Engineer: A histidine stands out among the leucines of this site on a DinB family protein from an Alphaproteobacteria bacterium. I have the target and a 74-residue minibinder.

Target: MGAFEPRLVRLCHALDHLNQLHDDLIRVPPDASGWQPPAGFDEGARALAAWLDITKHPEAAPKAAVFKAIGDASNQLADERTTGRDKILQDVALQRTPAETARGGLELLGWADRTFYHAWRLAESLRIASGNQPAAS

Starting binder: MDDDEELIEILLDALEEYADVVNPAFLAAAAKAGRGSDGYPIFTALVKLLERATRELKKFFEEAIEKPRPRSDS

The two are predicted to dock like this:
């Protein structure tokens, strides 16, 4: 019994998030060319890039604020998904948008929220695994 | 050691598939989407995250096999 150490369990969770992120990314909705990303995507891209850049320089020690910005962007995307979904559904009910167009928009909102959520959780898992790594032995 | 080692080997095989097949397929899809999506910065950040995570997880799992328990901490 007790064959799994907590560190190994956390690494398996990180792999699960990697798999989920990859699944999201290879299923980019078909009509992304005219899509305007939610503001949370832009903020998420900046936060994630900053965090990845800091982790290239271990002496610069990742700042909690930089990592927190990744989670904040994920929460913003979740809020934007809710607001965007309500608007799309309202536009369908008011016959301002065809059902086919609404489906595409709902898929893009869901994809954006889901994709960045998994990116956030993956980054979180890597941060935790790196912090638990023995320094010398 | 036996069960943990077997699990880790299964996970390493999955990571090899990511490195050899899955990540190259994603890079091709992202490049295609970038041409149609005006090169959104988020895709660049996500590609870098995927590449970094694949490499780091492989390293962490390989270290777990060589030192199956990093600590004799009770």
């Amino acid at each position: 019994m007790g064959a799994f150490e907590p560190r190994l369990v956390r690494l398996c969770h990180a792999l699960d998030h990697l798999n989920q992120l990859h699944d999201d990314l290879i299923r980019v909705p078909p009509d992304a060319s005219g899509w305007q990303p939610p503001a949370g995507f832009d903020e998420g891209a900046r936060a994630l890039a900053a965090w990845l850049d800091i982790t290239k320089h271990p002496e610069a020690a990742p700042k909690a604020a930089v990592f927190k910005a990744i989670g904040d962007a994920s929460n913003q995307l979740a809020d934007e998904r809710t607001t965007g979904r309500d608007k799309i559904l309202q536009d369908v009910a008011l016959q301002r948008t065809p059902a086919e167009t609404a489906r595409g928009g709902l898929e893009l909102l869901g994809w954006a929220d889901r994709t960045f959520y998994h990116a956030w959780r993956l980054a979180e898992s890597l941060r935790i695994a790196s912090g638990n790594q023995p320094a010398a032995s | 050691m036996d069960d943990d080692e077997e699990l880790i080997e299964i996970l390493l095989d999955a990571l090899e598939e990511y490195a050899d097949v899955v990540n190259p397929a994603f890079l091709a899809a992202a490049a295609k989407a970038g041409r149609g999506s005006d090169g959104y910065p988020i895709f660049t950040a996500l590609v870098k995250l995927l590449e970094r995570a694949t490499r780091e997880l492989k390293k962490f799992f390989e270290e777990a096999i060589e030192k199956p328990r990093p600590r004799s901490d009770s």

Analyst: The binder lays two helices and their connecting loop against a largely hydrophobic surface around that histidine, H22. Every structure and binding effect here is computed, not measured.

Engineer: What does the binder edit L49->I do?

Analyst: It gives a far poorer predicted binder. In the second helix, L49 rests against target L48, L52, A119 and L122, whereas the variant cannot be placed reliably. Isoleucine branches nearer the backbone and may fit this pocket badly.

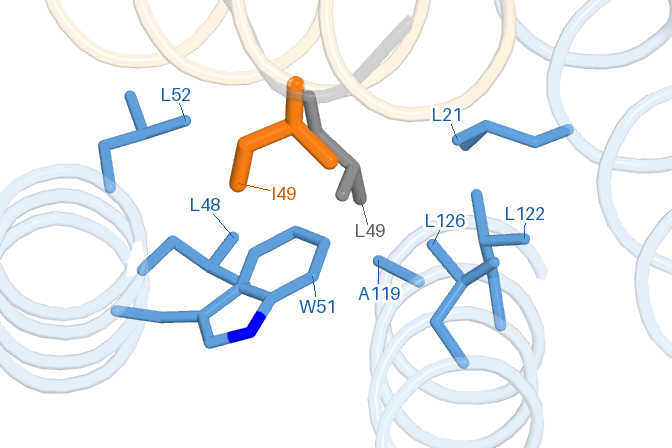
L49->I near target L48, L52, A119 and L122, with the old side chain gray, the new orange and the target blue. Throughout, dashed lines are the polar contacts of just the one model drawn; the text follows the consensus of the predictions, so the two can differ.

Engineer: And D38->R, in the loop?

Analyst: The score hardly moves, so the start remains the working design. The aspartate has no lasting contact, and arginine only grazes target Q36 and P37.

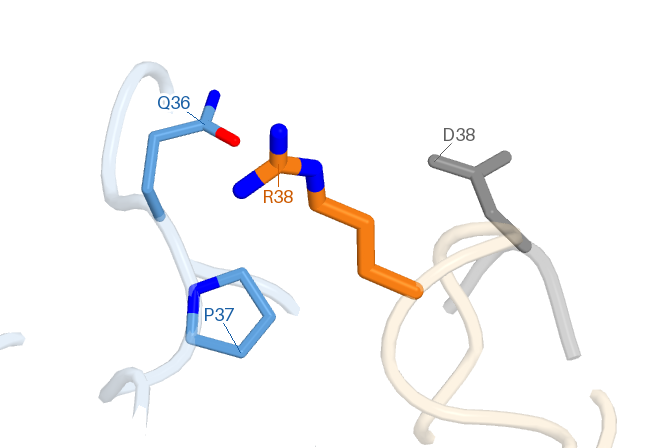
D38->R near target Q36 and P37, with the old binder overlaid on the new pose.

Engineer: What about R71->T, in the tail?

Analyst: It is level by the score and is not kept. A hydrogen bond to the backbone of target S137 disappears, apparently at little cost.

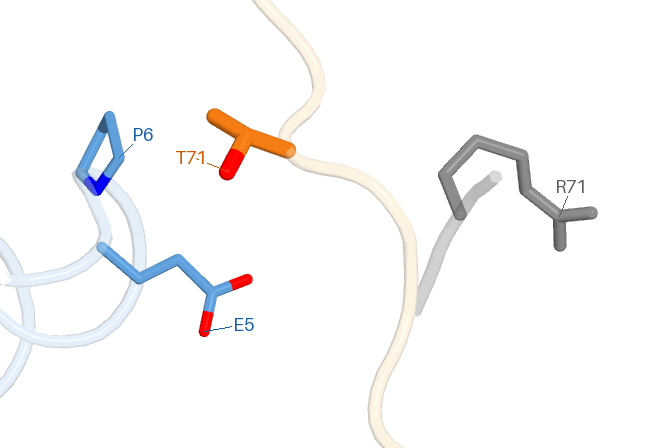
R71->T near target E5 and P6, with the old binder overlaid on the new pose.

Engineer: How does D4->F + I8->Y fare?

Analyst: That first-helix pair is inferior by the score. Binder position 4 loses target F4 and L8, while the tyrosine merely keeps isoleucine's contact with L8. The larger rings find no new partners.

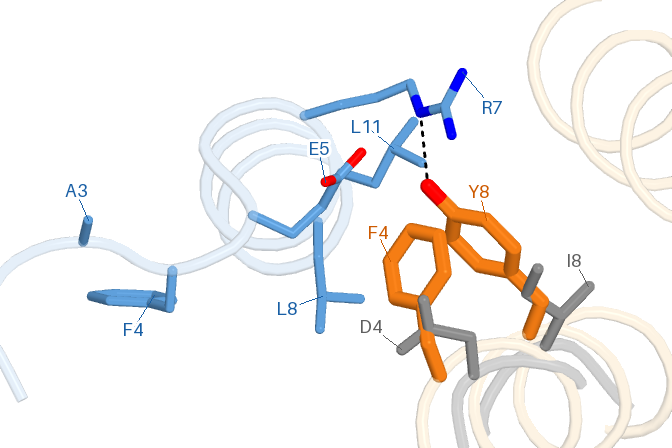
D4->F + I8->Y near target F4 and L8.

Engineer: Y18->K + S37->N + R52->E?

Analyst: The result is a poorer predicted binder. Lysine forms a salt bridge with target D23 but lacks tyrosine's hydrogen bond to N19, and glutamate loses arginine's bond to target T55. Position 37 stays unengaged. The pose also shifts, making the cause hard to assign.

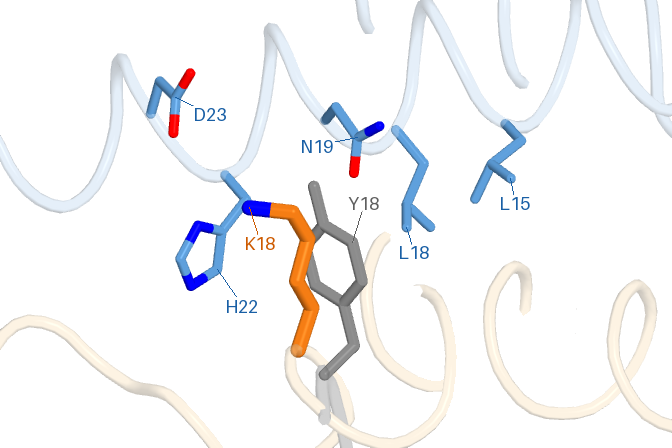
Y18->K near target N19, H22 and D23.

Engineer: What happens with A53->M?

Analyst: By the score, it is far inferior. The second helix's small A53 sits against target L122 and L126, and methionine leaves no dependable pose. There is probably too little room for it.

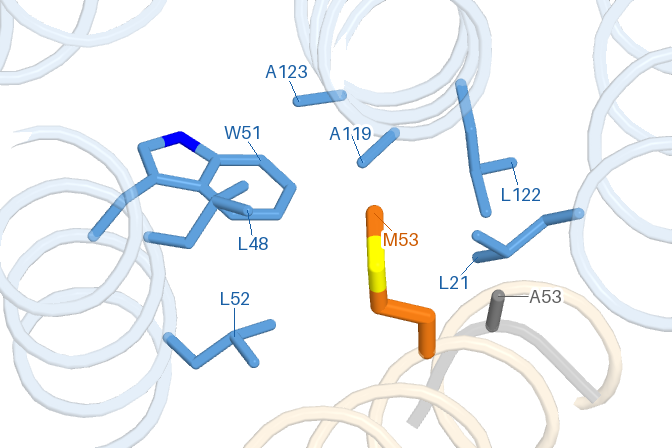
A53->M near target L48, W51 and L122.

Engineer: And L49->F?

Analyst: This is a better predicted binder and becomes the working design. The ring gives up target L52, keeps L48, A119 and L122, and reaches L21, W51 and A123. Since isoleucine is equally nonpolar, shape and reach probably decide the fit.

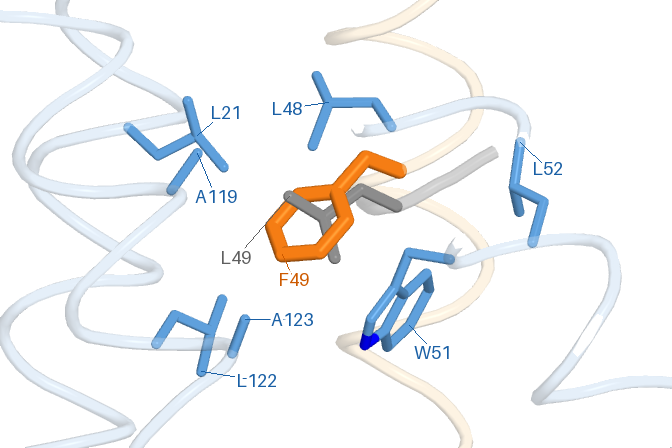
L49->F among target L21, L48, W51, A119, L122 and A123.

Engineer: What of L11->F + F61->W + R71->H?

Analyst: It is inferior to the working design by the score. Both larger rings reach target C12, and tryptophan adds L8, while the tail loses only a glancing touch. The contacts do not explain the decline.

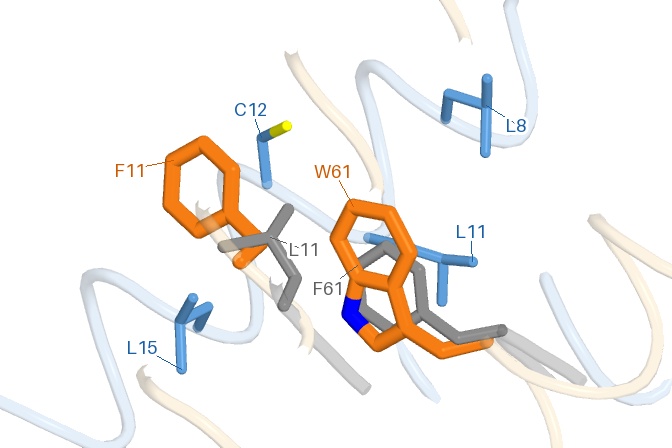
L11->F + F61->W near target L8, L11, C12 and L15.

Engineer: R35->D + F43->L + F61->K?

Analyst: That trial yields a much poorer predicted binder. In the second helix, leucine keeps target V28 and W111 but misses L25, and lysine loses target L11. Loop position 35 stops brushing V28. Reduced hydrophobic packing is a plausible cause.

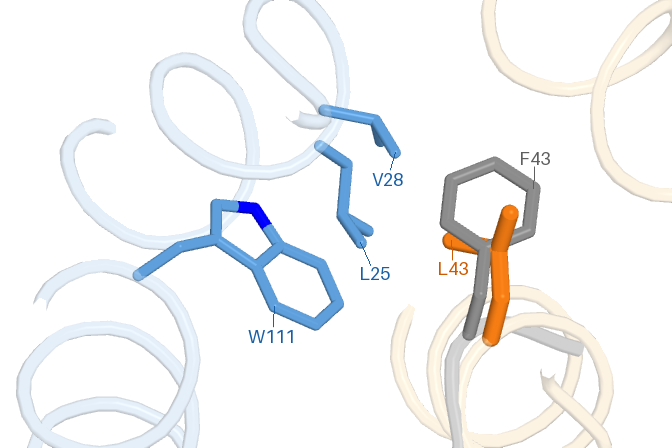
F43->L near target L25, V28 and W111.

Engineer: How about F26->R + L57->Q?

Analyst: The pair is far inferior by the score. Binder F26 covers target L25 and I26, and binder L57 meets A14, L15, L18 and L126. The variant has no trustworthy placement, perhaps because polar groups suit these oily patches poorly.

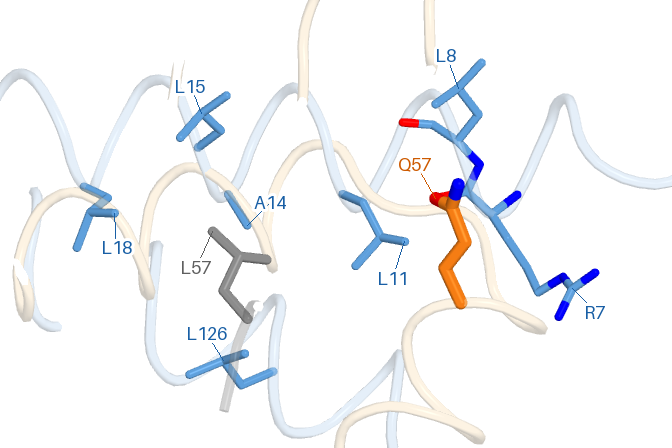
L57->Q near target A14, L15, L18 and L126, with the variant overlaid on the earlier pose.

Engineer: And L11->S + D38->R?

Analyst: Superior by the score, this becomes the working design. Arginine now forms a salt bridge with target D31. Serine only skims target C12 and L15, while nearby binder L7 gains L8 and C12. D38->R alone was neutral in the starting design, so neither edit can take sole credit.

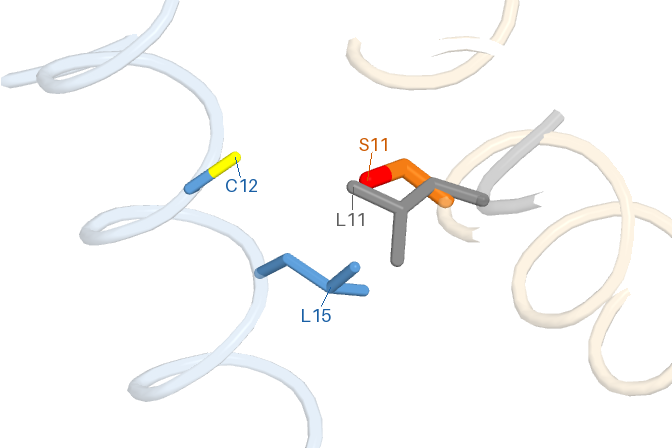
L11->S near target C12 and L15.

Engineer: I42->L + R52->Q + A53->W?

Analyst: It is a far poorer predicted binder, with no reliable pose. In the working design, I42 meets target F41, G44 and F116, R52 hydrogen-bonds to T55, and A53 touches L122. Crowding at 53 would match the methionine result, though the other edits may contribute.

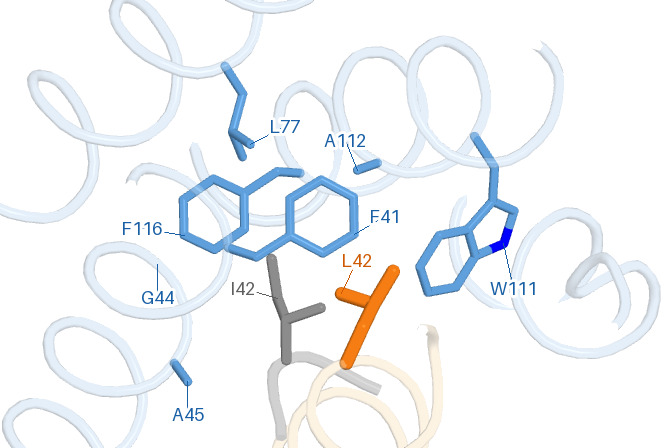
I42->L near target F41, G44 and F116, with the variant overlaid on the earlier pose.

Engineer: What does D3->P + A29->E + L50->H do?

Analyst: It makes a better predicted binder, and all three edits enter the working design. In the second helix, histidine keeps leucine's contacts with target L18, L21, H22 and L25 and adds a hydrogen bond to L18's backbone. Proline loses target F4, glutamate stays unengaged, and the binder loop gains hydrogen bonds to target P29 and D31. The histidine may help, but no trial isolates it.

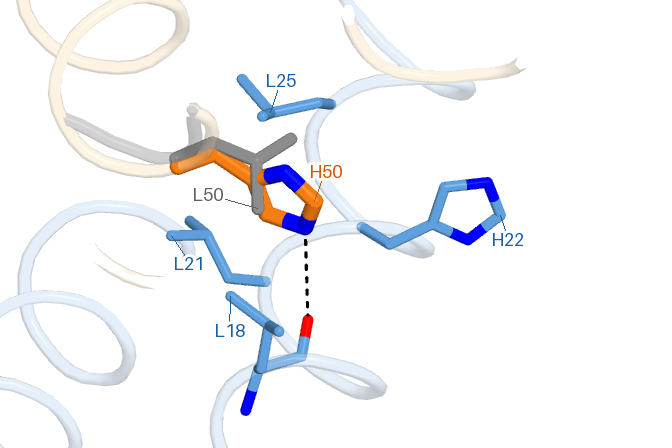
L50->H among target L18, L21, H22 and L25.

Engineer: S37->W + F60->V?

Analyst: The score rates it far inferior. Tryptophan adds packing against target V28, A32, F41, L108 and W111, but binder Y40 loses its bond to D31. Valine, in the second helix, keeps target L11 and drops L126 and S130. Those losses may outweigh the new packing.

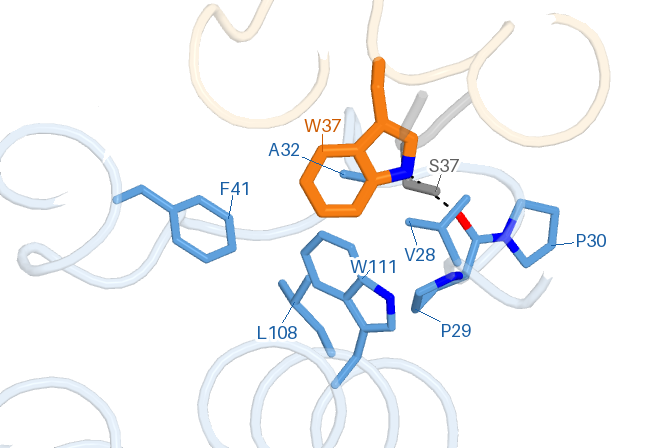
S37->W near target V28, P29, F41, L108 and W111.

Engineer: What about A25->Q + A45->E + F61->L?

Analyst: Together they give a much poorer predicted binder. Position 25 stays off the target, and glutamate adds target A49 to its contacts with target A45 and L48. Leucine keeps target L11 but loses L8 and C12, which may be costly.

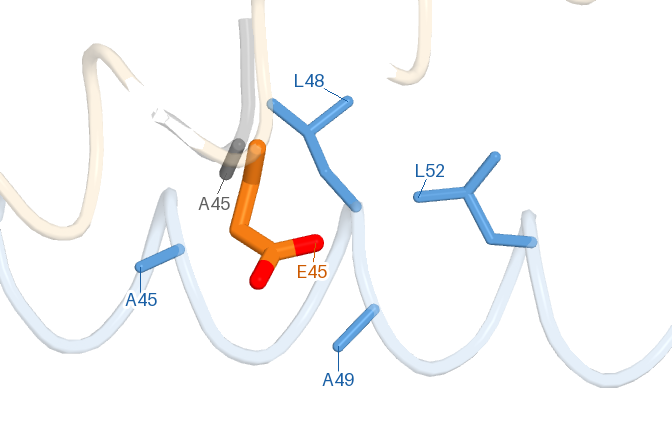
A45->E near target A45, L48 and A49.

Engineer: And A45->E alone?

Analyst: It is comparable by the score and is not kept. Glutamate makes the same contacts as in the previous trial, which points to F61->L or A25->Q for that drop. The lost ring is the likelier cause.

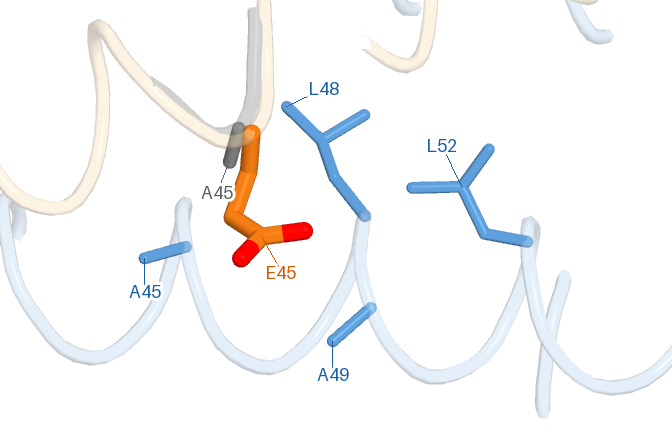
A45->E beside target A45, L48, A49 and L52.

Engineer: G34->D + A45->E?

Analyst: This is an equivalent predicted binder, so the working design stands. The loop aspartate finds no partner, and glutamate keeps alanine's contacts. Binder Y40 trades its bond to target D31 for bonds to the P29 and P30 backbone, suggesting the loop has alternative arrangements.

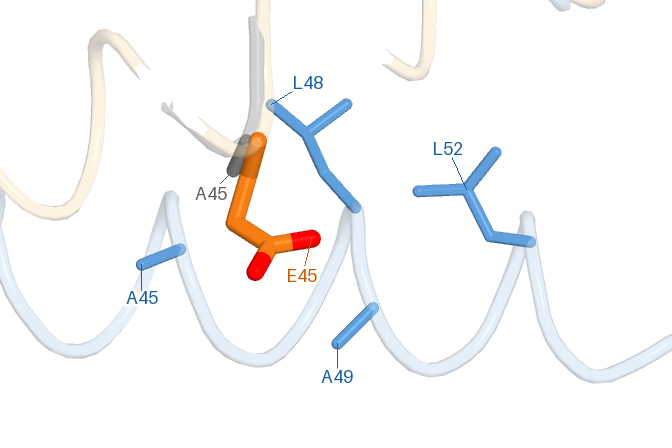
A45->E near target A45 and L48.

Engineer: Which design is best overall?

Analyst: The one carrying D3->P + L11->S + A29->E + D38->R + L49->F + L50->H. It is a far better predicted binder than the start, with a confidently modelled interface.

Final binder: MDPDEELIEISLDALEEYADVVNPAFLAEAAKAGRGSRGYPIFTALVKFHERATRELKKFFEEAIEKPRPRSDS

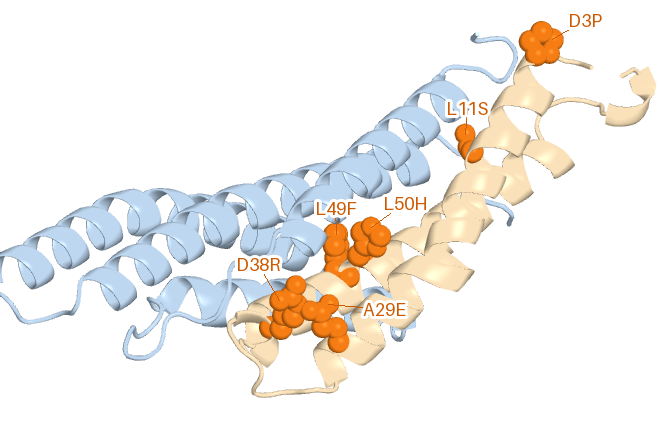
The final complex, with the target pale blue, the binder pale orange and the changed side chains as orange spheres.

Engineer: What does this target want from a binder?

Analyst: The predictions favor a closely fitted hydrophobic face on the second helix. The clearest preferences are phenylalanine at binder position 49, reaching target L21 and W51, and a small alanine at 53, against L122. Edits made in groups also support keeping binder F26, F43, L57, F60 and F61 on their nonpolar patches.

Polar groups appear to suit places where they have partners: binder Y18 with target N19, H50 with the L18 backbone, R52 with T55, and the loop around P29 and D31. Binder positions 45 and 71 tolerate the edits tried singly. The predictions argue against isoleucine at 49, bulk at 53 and, less directly, shrinking the aromatic residues or making the hydrophobic anchors polar. Extra contacts alone do not ensure stronger predicted binding.